Our starting design was an antibody Fv directed at a carrier domain-containing protein from a Planctomycetota bacterium. Every structure and binding outcome here was predicted by computation, and none came from an assay.

The target sequence: MVSVSQVALMIEEAIQAVPGSVDDSIRLGNLDGWDSMGLVIFIELVKEKAGAELSVHGLRACGSCADVQQLILAADSN

The starting design: VH: QVQLVQSGAELKKPGSSVKVSCKASGYTFTDGFINWVKQAPGQGLEWIGRIDPLDDNTHYNQDFKDKATLTVDKSTNTAYMELSSLRSEDTAVYYCARNEGIYFDDWGQGTLVTVSS VL: DIQMTQSPSTLSASVGDRVTITCKASENIYNFLSWYQQKPGKAPKLLIYGASNLQTGVPSRFSGSGSGTDFTLTISSLQPDDFATYYCGQLYAGTATFGQGTKVEVK

A model of the two together, with the target as the first chain:
Amino acid sequence: MVSVSQVALMIEEAIQAVPGSVDDSIRLGNLDGWDSMGLVIFIELVKEKAGAELSVHGLRACGSCADVQQLILAADSN
Amino acid sequence: QVQLVQSGAELKKPGSSVKVSCKASGYTFTDGFINWVKQAPGQGLEWIGRIDPLDDNTHYNQDFKDKATLTVDKSTNTAYMELSSLRSEDTAVYYCARNEGIYFDDWGQGTLVTVSS
Amino acid sequence: DIQMTQSPSTLSASVGDRVTITCKASENIYNFLSWYQQKPGKAPKLLIYGASNLQTGVPSRFSGSGSGTDFTLTISSLQPDDFATYYCGQLYAGTATFGQGTKVEVK
């Protein structure tokens, strides 16, 4: 099971952000690097680390790390 | 099937500009990025930059920031790269390449640009 | 920027040989490494993605391995069609970089 904190860490990694700069409560729309390419990289990281396959469309609808966590959990249950 | 078809070879004089086209088909144009890659004679591959057709967002290799300008025309599914202030060092084959994920899945046939006086 | 260093630059081989090409990334790129084949006068063609996955239509004599910073492309039994230049590349760090290429030529 992926935690919200683990989602935040994967987002940091996908956008190569300063460690600790993506906390659980950040609004993703305010995050430099969370653009189309950042989303593509994140999708590949989630596939590699968690085995879940996400879509860019689904991720663009997410405003928070908690939203992303729910998207991952939904993809994993299918 | 995905196809990227580039415009024909160009012979240019130093100081002029050139605009190379890359027409895409076989997929939804906004579902991937168009990248441009330079290959000078006998040399390797050098990434120039990419454009996202969805929102026209561009990202450039710093070495090409003042040389190349990337645009798209969504009505014709065509990407463009303009090279300015051409010099002999700009002589190369230029490829367009598509990525949807983090790999270059599809490549155009290449466009030779020759800069000579 | 992530630098990609290929080795060797040129490799002479005969049909039937096992060929090994290496690629080293200057930073961890997980398994986000691709291999491309380019023949003279032609565009590069994707061979392997995600370090080890063969692209559709690529013969099974090609294989890739590695993760992190050290990657390998192997051709188990070289065929006449395999004389070409091979490039590793990455697109993980937001900018794309390629190795300098490995030319596989007839011994």
């Amino acid at each position: 099971m992926v935690s919200v904190s683990q989602v935040a860490l994967m987002i940091e990694e996908a956008i190569q952000a300063v460690p600790g700069s993506v906390d659980d409560s950040i609004r993703l729309g305010n995050l430099d690097g969370w653009d189309s390419m950042g989303l593509v990289i994140f999708i590949e990281l989630v596939k590699e680390k968690a085995g879940a396959e996400l879509s860019v469309h689904g991720l663009r609808a997410c405003g928070s790390c908690a939203d992303v966590q729910q998207l991952i959990l939904a993809a994993d249950s299918n | 099937q995905v196809q990227l078809v580039q415009s024909g070879a160009e012979l240019k004089k130093p100081g002029s500009s050139v605009k190379v086209s890359c027409k895409a088909s076989g997929y939804t144009f906004t579902d991937g990025f168009i990248n441009w890659v330079k290959q000078a004679p006998g040399q390797g591959l050098e990434w120039i930059g990419r454009i996202d057709p969805l929102d026209d967002n561009t990202h450039y290799n710093q070495d090409f920031k003042d040389k190349a300008t990337l645009t798209v025309d969504k009505s014709t599914n065509t990407a463009y790269m303009e090279l300015s202030s051409l010099r002999s060092e700009d002589t190369a084959v230029y490829y367009c390449a598509r990525n949807e994920g983090i790999y270059f899945d599809d490549w155009g046939q290449g466009t030779l640009v020759t800069v000579s006086s | 920027d992530i630098q990609m260093t290929q080795s060797p630059s040129t490799l002479s081989a005969s049909v039937g040989d096992r060929v090994t090409i290496t690629c080293k990334a200057s930073e961890n790129i997980y398994n986000f490494l691709s291999w491309y084949q380019q023949k003279p006068g032609k565009a590069p063609k994707l061979l392997i993605y995600g370090a080890s996955n063969l692209q559709t239509g690529v013969p099974s004599r090609f294989s890739g391995s590695g993760s992190g910073t050290d990657f390998t492309l192997t051709i188990s039994s070289l065929q006449p069609d395999d004389f070409a230049t091979y490039y590793c590349g990455q697109l993980y760090a937001g900018t794309a970089t390629f190795g300098q290429g490995t030319k596989v030529e007839v011994k």

Residues are numbered sequentially along each chain, rather than by an antibody convention. The antibody sat on a mostly helical surface, where the target's hydrophobic M37, I41 and L45 lay among acidic side chains. Heavy-chain F33 rested against target S36 and M37, and heavy-chain D52 hydrogen-bonded to S36. Heavy-chain R50 and light-chain L91 also met M37, while heavy-chain I102 lay across target I41 and E44.

Three light-chain aromatics completed the site. F32 covered target E44 and L45, Y30 touched target L45 and hydrogen-bonded to E13, and Y92 leaned on target I41 while bonding to the E13 backbone.

## Light-chain G94→R

The light-chain G94→R variant was predicted to gain a great deal of affinity over the starting design. The glycine, in CDR-L3, had only grazed target I41. Arginine packed against I41, formed a salt bridge with target D35 and hydrogen-bonded to the backbone of target G33. A long, positively charged side chain apparently suited this meeting of hydrophobic and acidic surfaces, even though light-chain Y92 lost its backbone bond. This variant became the current lead.

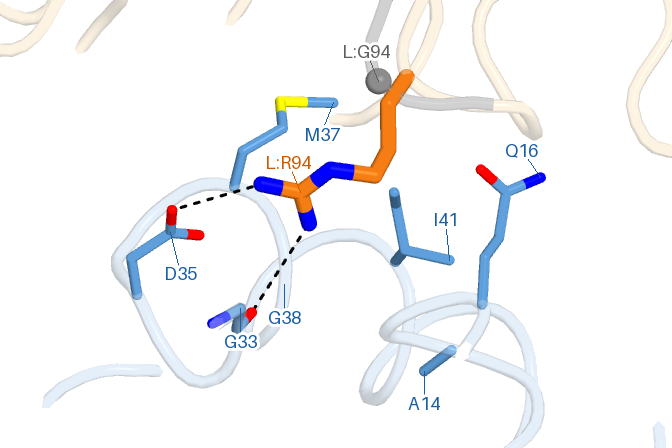
Light-chain G94→R near target G33, D35 and I41, with the old side chain in gray, the new one in orange and target residues in blue. These views use one predicted model apiece and draw its polar contacts as dashes; the description keeps to bonds found in a majority of the models.

## Heavy-chain I102→V

The heavy-chain I102→V variant was expected to bind less tightly than the current lead. This CDR-H3 position touched target I41 and E44 both before and after, so the contacts alone did not explain the loss. Valine, one carbon smaller, may have filled the space less snugly. Isoleucine stayed.

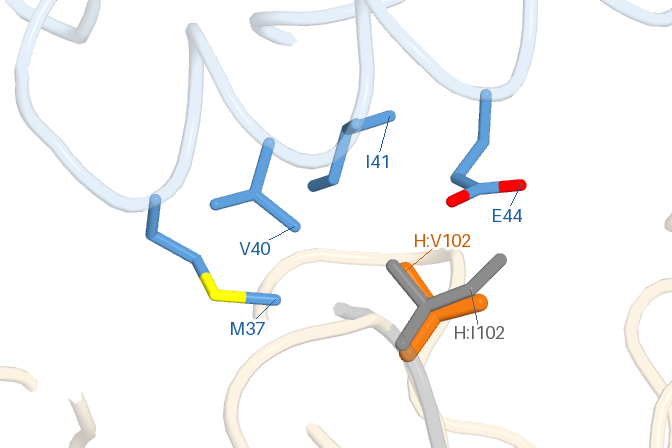
Heavy-chain I102→V beside target M37, V40, I41 and E44.

## Heavy-chain R50→V

With heavy-chain R50→V, in CDR-H2, predicted binding weakened. Valine still touched target M37, as arginine had, but its surroundings shifted. Heavy-chain F33 left M37 for target V56, heavy-chain D52 traded its bond to target S36 for a salt bridge with target R60, and heavy-chain L54 also met R60. Light-chain Y30 lost a hydrogen bond to target K49. The arginine may have helped hold the more favorable arrangement, and it was kept.

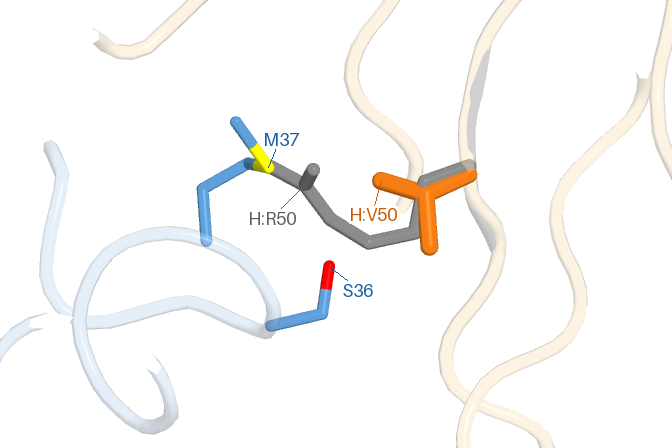
Heavy-chain R50→V near target S36 and M37, with the old binder laid onto the new pose.

## Heavy-chain N57→S and I102→M

It was the heavy-chain pair N57→S and I102→M whose consequences came next: computed binding worsened. The asparagine, in CDR-H2, had brushed target D35, whereas serine made no lasting contact. Methionine kept isoleucine's contacts with target I41 and E44, but light-chain F32 came away from target E48, and light-chain L91 from target M37. Neither mutation could be blamed individually, and neither was carried forward.

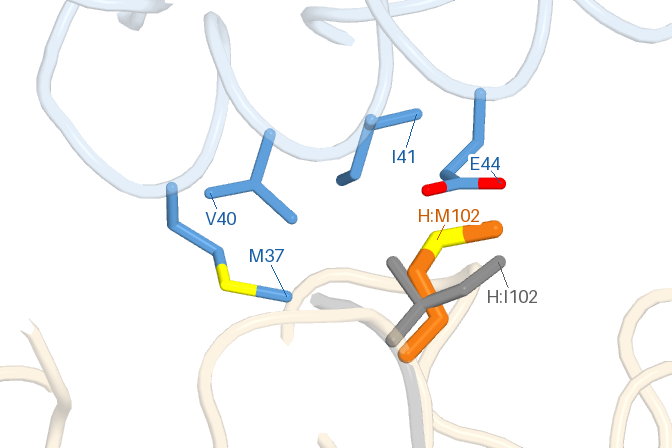
Heavy-chain I102→M among target M37, V40, I41 and E44.

## Light-chain N31→I and F32→A

For the variant with light-chain N31→I and F32→A, the modelled result was a large loss of binding relative to the current lead. In CDR-L1, the asparagine had hydrogen-bonded to target E48, and the phenylalanine had covered target E44, L45 and E48. The variant could not be placed reliably on the target. Removing a hydrogen-bonding group and a broad ring together plausibly undermined this loop's hold, and both mutations were dropped.

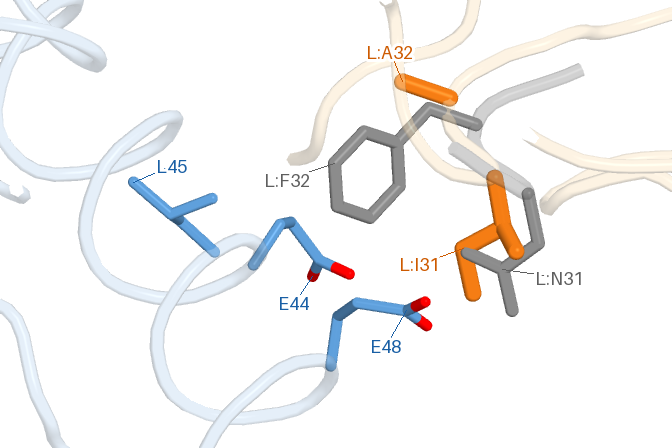
Light-chain N31→I and F32→A beside target E44, L45 and E48.

## Heavy-chain R50→W and I102→R

The variant with heavy-chain R50→W and I102→R was predicted to lose a great deal of affinity. The original side chains had met target M37 and the I41–E44 patch, respectively, but no trustworthy complex emerged for their replacements. A bulky ring may have crowded M37, or a charge may have been unwelcome against I41. The current lead stood.

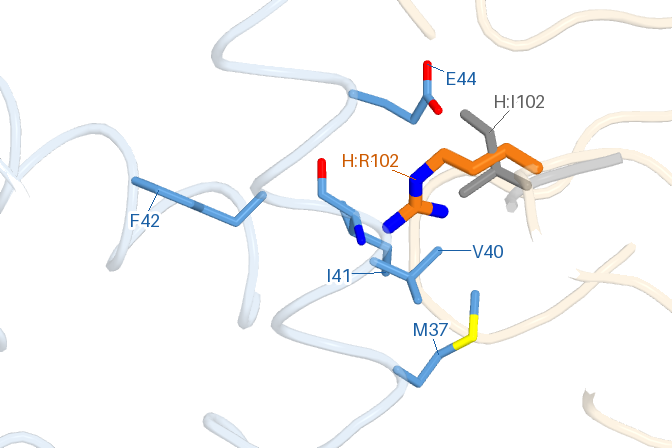
Heavy-chain I102→R near target V40, I41 and E44, with the variant laid onto the earlier design's pose.

## Heavy-chain F33→P and N57→K

The variant with heavy-chain F33→P and N57→K was expected to bind more tightly than the current lead. In CDR-H1, proline kept phenylalanine's contacts with target S36 and M37. Where asparagine had scarcely reached target D35, lysine lay against it, formed salt bridges with both D35 and target D32, and hydrogen-bonded to the D32 backbone.

Elsewhere, heavy-chain I102 gained packing with target V40, and light-chain Y92 and R94 with target E13 and Q16, respectively, while light-chain N31 lost its bond to target E48. Charge pairing with the acidic loop was an attractive explanation, but neither mutation was tried alone. Both entered the current lead.

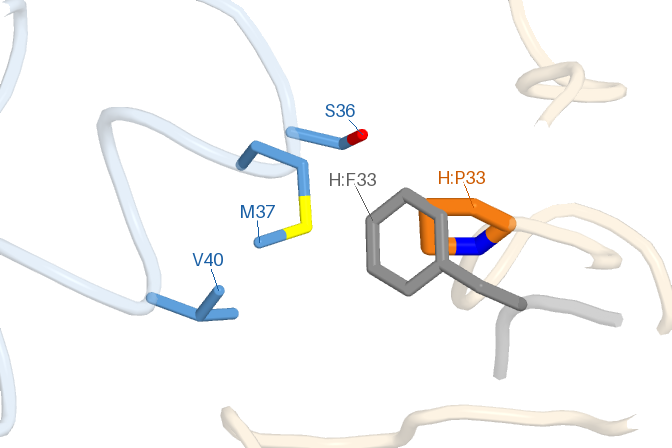
Heavy-chain F33→P next to target S36, M37 and V40.

## Light-chain R94→S

With light-chain R94→S, modelled binding weakened. Arginine had rested on target I15 and Q16 while bonding to G33 and D35, but serine only skimmed Q16. Light-chain Y92 gained a backbone hydrogen bond to Q16, yet lost its packing on target E13. Light-chain L91 also left target M37, and heavy-chain K57 lost its bond to the target D32 backbone. Serine presumably lacked the reach and charge for this loop, so arginine remained.

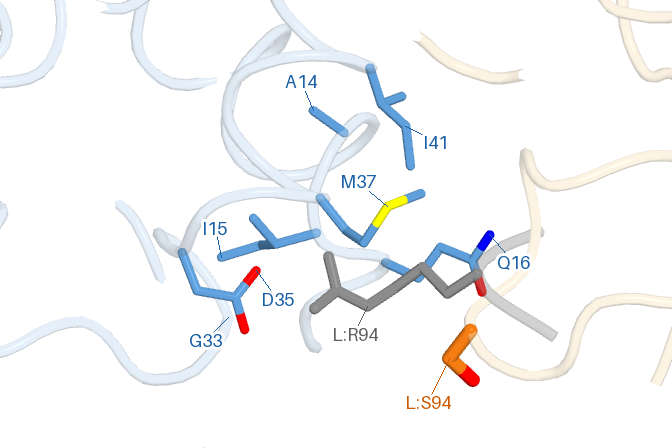
Light-chain R94→S near target I15, Q16, G33 and D35.

## Heavy-chain P33→Y and light-chain A93→G

Next it was the turn of heavy-chain P33→Y with light-chain A93→G: predicted binding worsened sharply. The proline had sat against target S36 and M37, and the alanine, in CDR-L3, had made a backbone hydrogen bond to target Q16. The variant's placement was too uncertain to show new contacts. Tyrosine might have fitted poorly, although the similarly sized phenylalanine had fitted earlier, or glycine might have loosened its loop. Neither was kept.

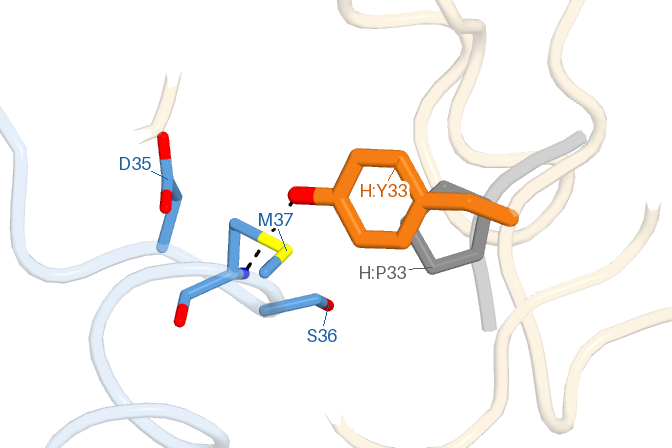
Heavy-chain P33→Y beside target D35, S36 and M37.

## Light-chain L91→D

When binding was computed for the light-chain L91→D variant, the result was a large loss relative to the current lead. The leucine, in CDR-L3, had packed against target M37, while aspartate made only glancing contact with M37 and I41. Light-chain R94 regained I41, but heavy-chain P33 lost its packing on target S36, and light-chain Y92 on target E13. A carboxylate was probably a poor partner for methionine, especially on an already acidic surface. Leucine stayed.

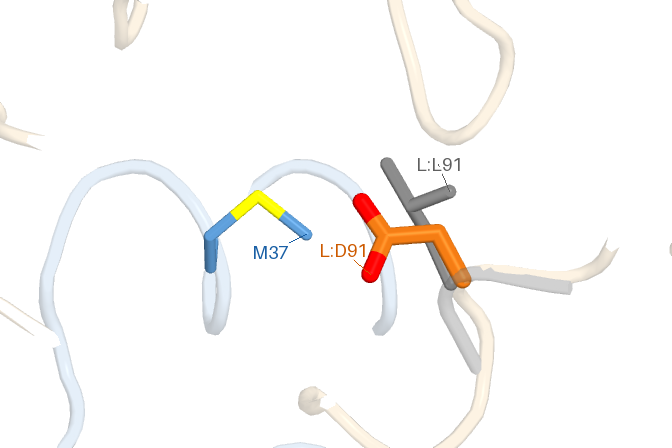
Light-chain L91→D next to target M37.

## Heavy-chain G101→K and light-chain R94→N

The variant with heavy-chain G101→K and light-chain R94→N was predicted to lose affinity. The glycine, in CDR-H3, had grazed target V40, and lysine did no more than graze V40 and E44. Asparagine kept arginine's contact with target Q16 but gave up I15, G33 and D35, and light-chain L91 slipped off target M37. The earlier serine variant suggested that removing arginine could account for the loss, leaving lysine's effect unknown. The current lead was unchanged.

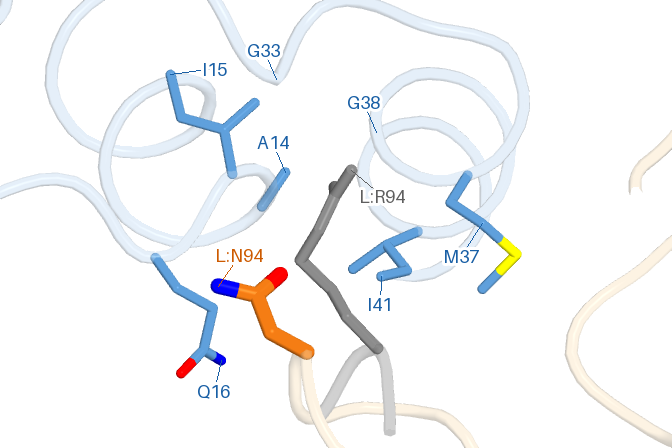
Light-chain R94→N near target I15, Q16, G33 and I41.

## Heavy-chain I102→N

The heavy-chain I102→N variant was expected to bind far less tightly than the current lead. Isoleucine had spanned target V40, I41 and E44, and with asparagine no dependable binding arrangement was found. Since the two side chains are broadly similar in size, the likely problem was a polar amide facing hydrophobic V40 and I41. The mutation was discarded.

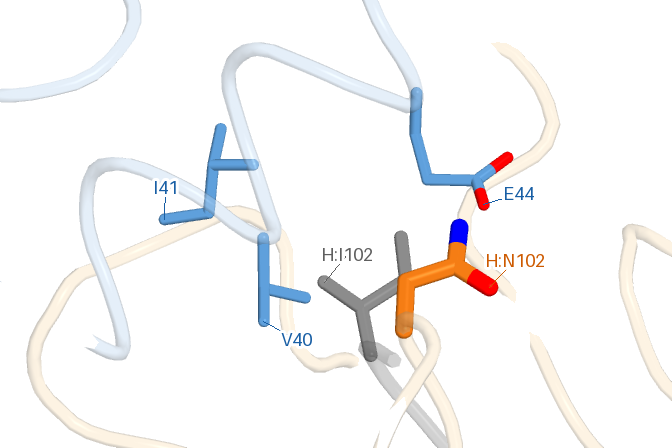
Heavy-chain I102→N beside target V40, I41 and E44.

## Heavy-chain G101→S

With heavy-chain G101→S, predicted binding improved. Glycine had offered only a faint touch on target V40, whereas serine hydrogen-bonded to target E44. A small hydroxyl-bearing side chain seemed able to engage the carboxylate without disturbing its neighbors. The mutation joined the current lead.

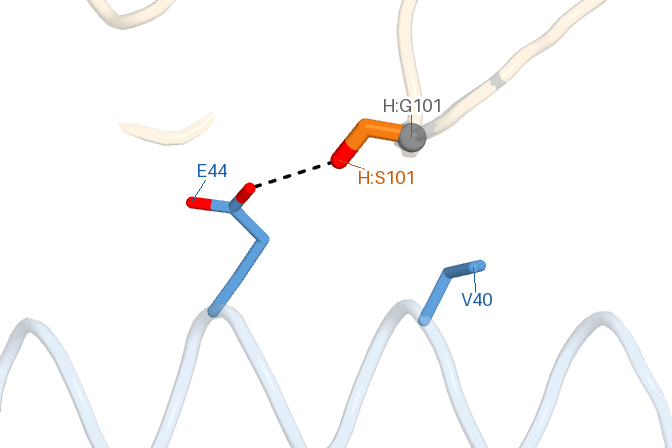
Heavy-chain G101→S next to target V40 and E44.

## Light-chain L91→G and R94→A

Here it was light-chain L91→G and R94→A whose effects were modelled: binding worsened greatly. Leucine had covered target M37, and arginine had packed against target I15, Q16 and I41 while bonding to G33 and D35. With both side chains cut back, the antibody found no convincing position. That agreed with the earlier losses at each site, although their shares here could not be separated. Both mutations were left behind.

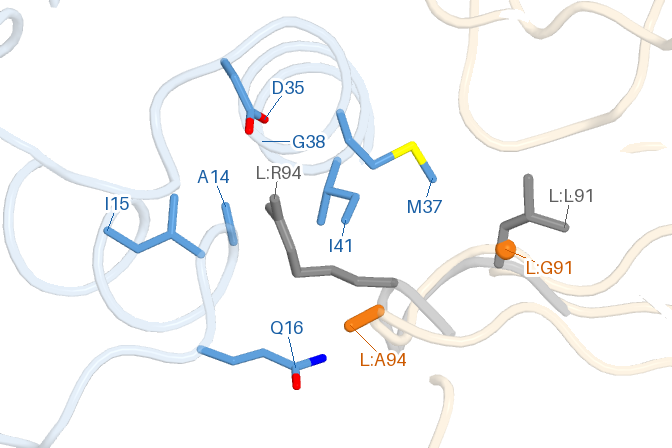
Light-chain L91→G and R94→A near target I15, Q16, D35, M37 and I41.

## Heavy-chain I102→M and light-chain L91→S

Binding was examined for the variant with heavy-chain I102→M and light-chain L91→S, and the prediction was a large loss relative to the current lead. Methionine held target I41 and E44 but lost V40. Serine replaced leucine's packing on target M37 with marginal contacts to M37 and I41.

Heavy-chain K57 also lost its salt bridge to target D35, heavy-chain S101 its bond to target E44, and light-chain F32 its contact with target E48. Altering the hydrophobic center may have unsettled the contacts around it. Neither mutation was retained.

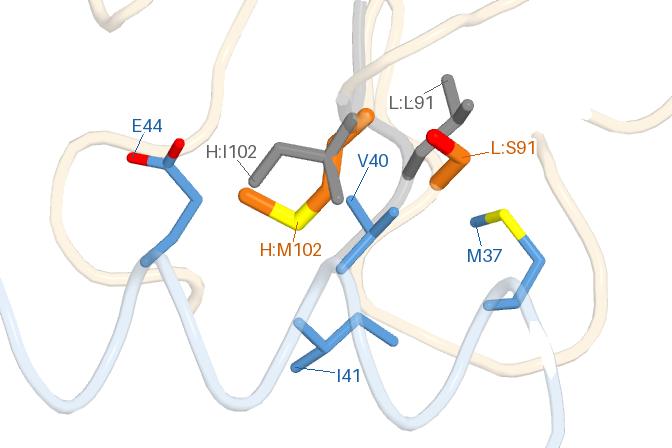
Heavy-chain I102→M and light-chain L91→S among target M37, V40, I41 and E44.

## What this target wanted

The best design overall carried light-chain G94→R with heavy-chain F33→P, N57→K and G101→S. It was predicted to bind far better than the starting design, and its interface was modelled with confidence.

Its sequence: VH: QVQLVQSGAELKKPGSSVKVSCKASGYTFTDGPINWVKQAPGQGLEWIGRIDPLDDKTHYNQDFKDKATLTVDKSTNTAYMELSSLRSEDTAVYYCARNESIYFDDWGQGTLVTVSS VL: DIQMTQSPSTLSASVGDRVTITCKASENIYNFLSWYQQKPGKAPKLLIYGASNLQTGVPSRFSGSGSGTDFTLTISSLQPDDFATYYCGQLYARTATFGQGTKVEVK

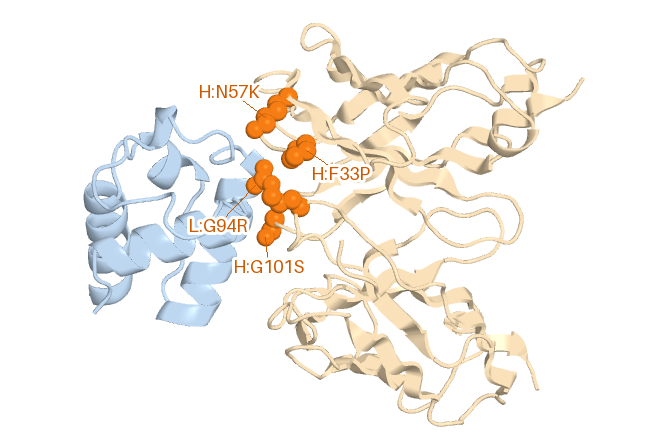
The whole final complex, with the target in pale blue, the binder in pale orange and the side chains that differ from the start as orange spheres.

The predictions favored a hydrophobic center, with heavy-chain I102 on target V40 and I41, and light-chain L91 on target M37 alongside heavy-chain R50 and P33. Light-chain Y30, F32 and Y92 spread aromatic packing over target E13 and the helix from I41 to K49, although none was tested alone.

Around that center, they favored partners for the target's acids. Long, positive side chains at light-chain 94 and heavy-chain 57 reached the target's D32–D35 loop, with the clearer evidence for the arginine at 94. A small hydrogen-bond donor at heavy-chain 101 met target E44.

They disfavored a smaller or polar side chain at heavy-chain 102, valine at heavy-chain 50, an acid at light-chain 91 and short, neutral residues at light-chain 94. Paired mutations that trimmed light-chain F32 or L91 also fared badly. The best predicted binding came from keeping the target's hydrophobic patch covered while adding positive charges and hydrogen bonds along its acidic rim.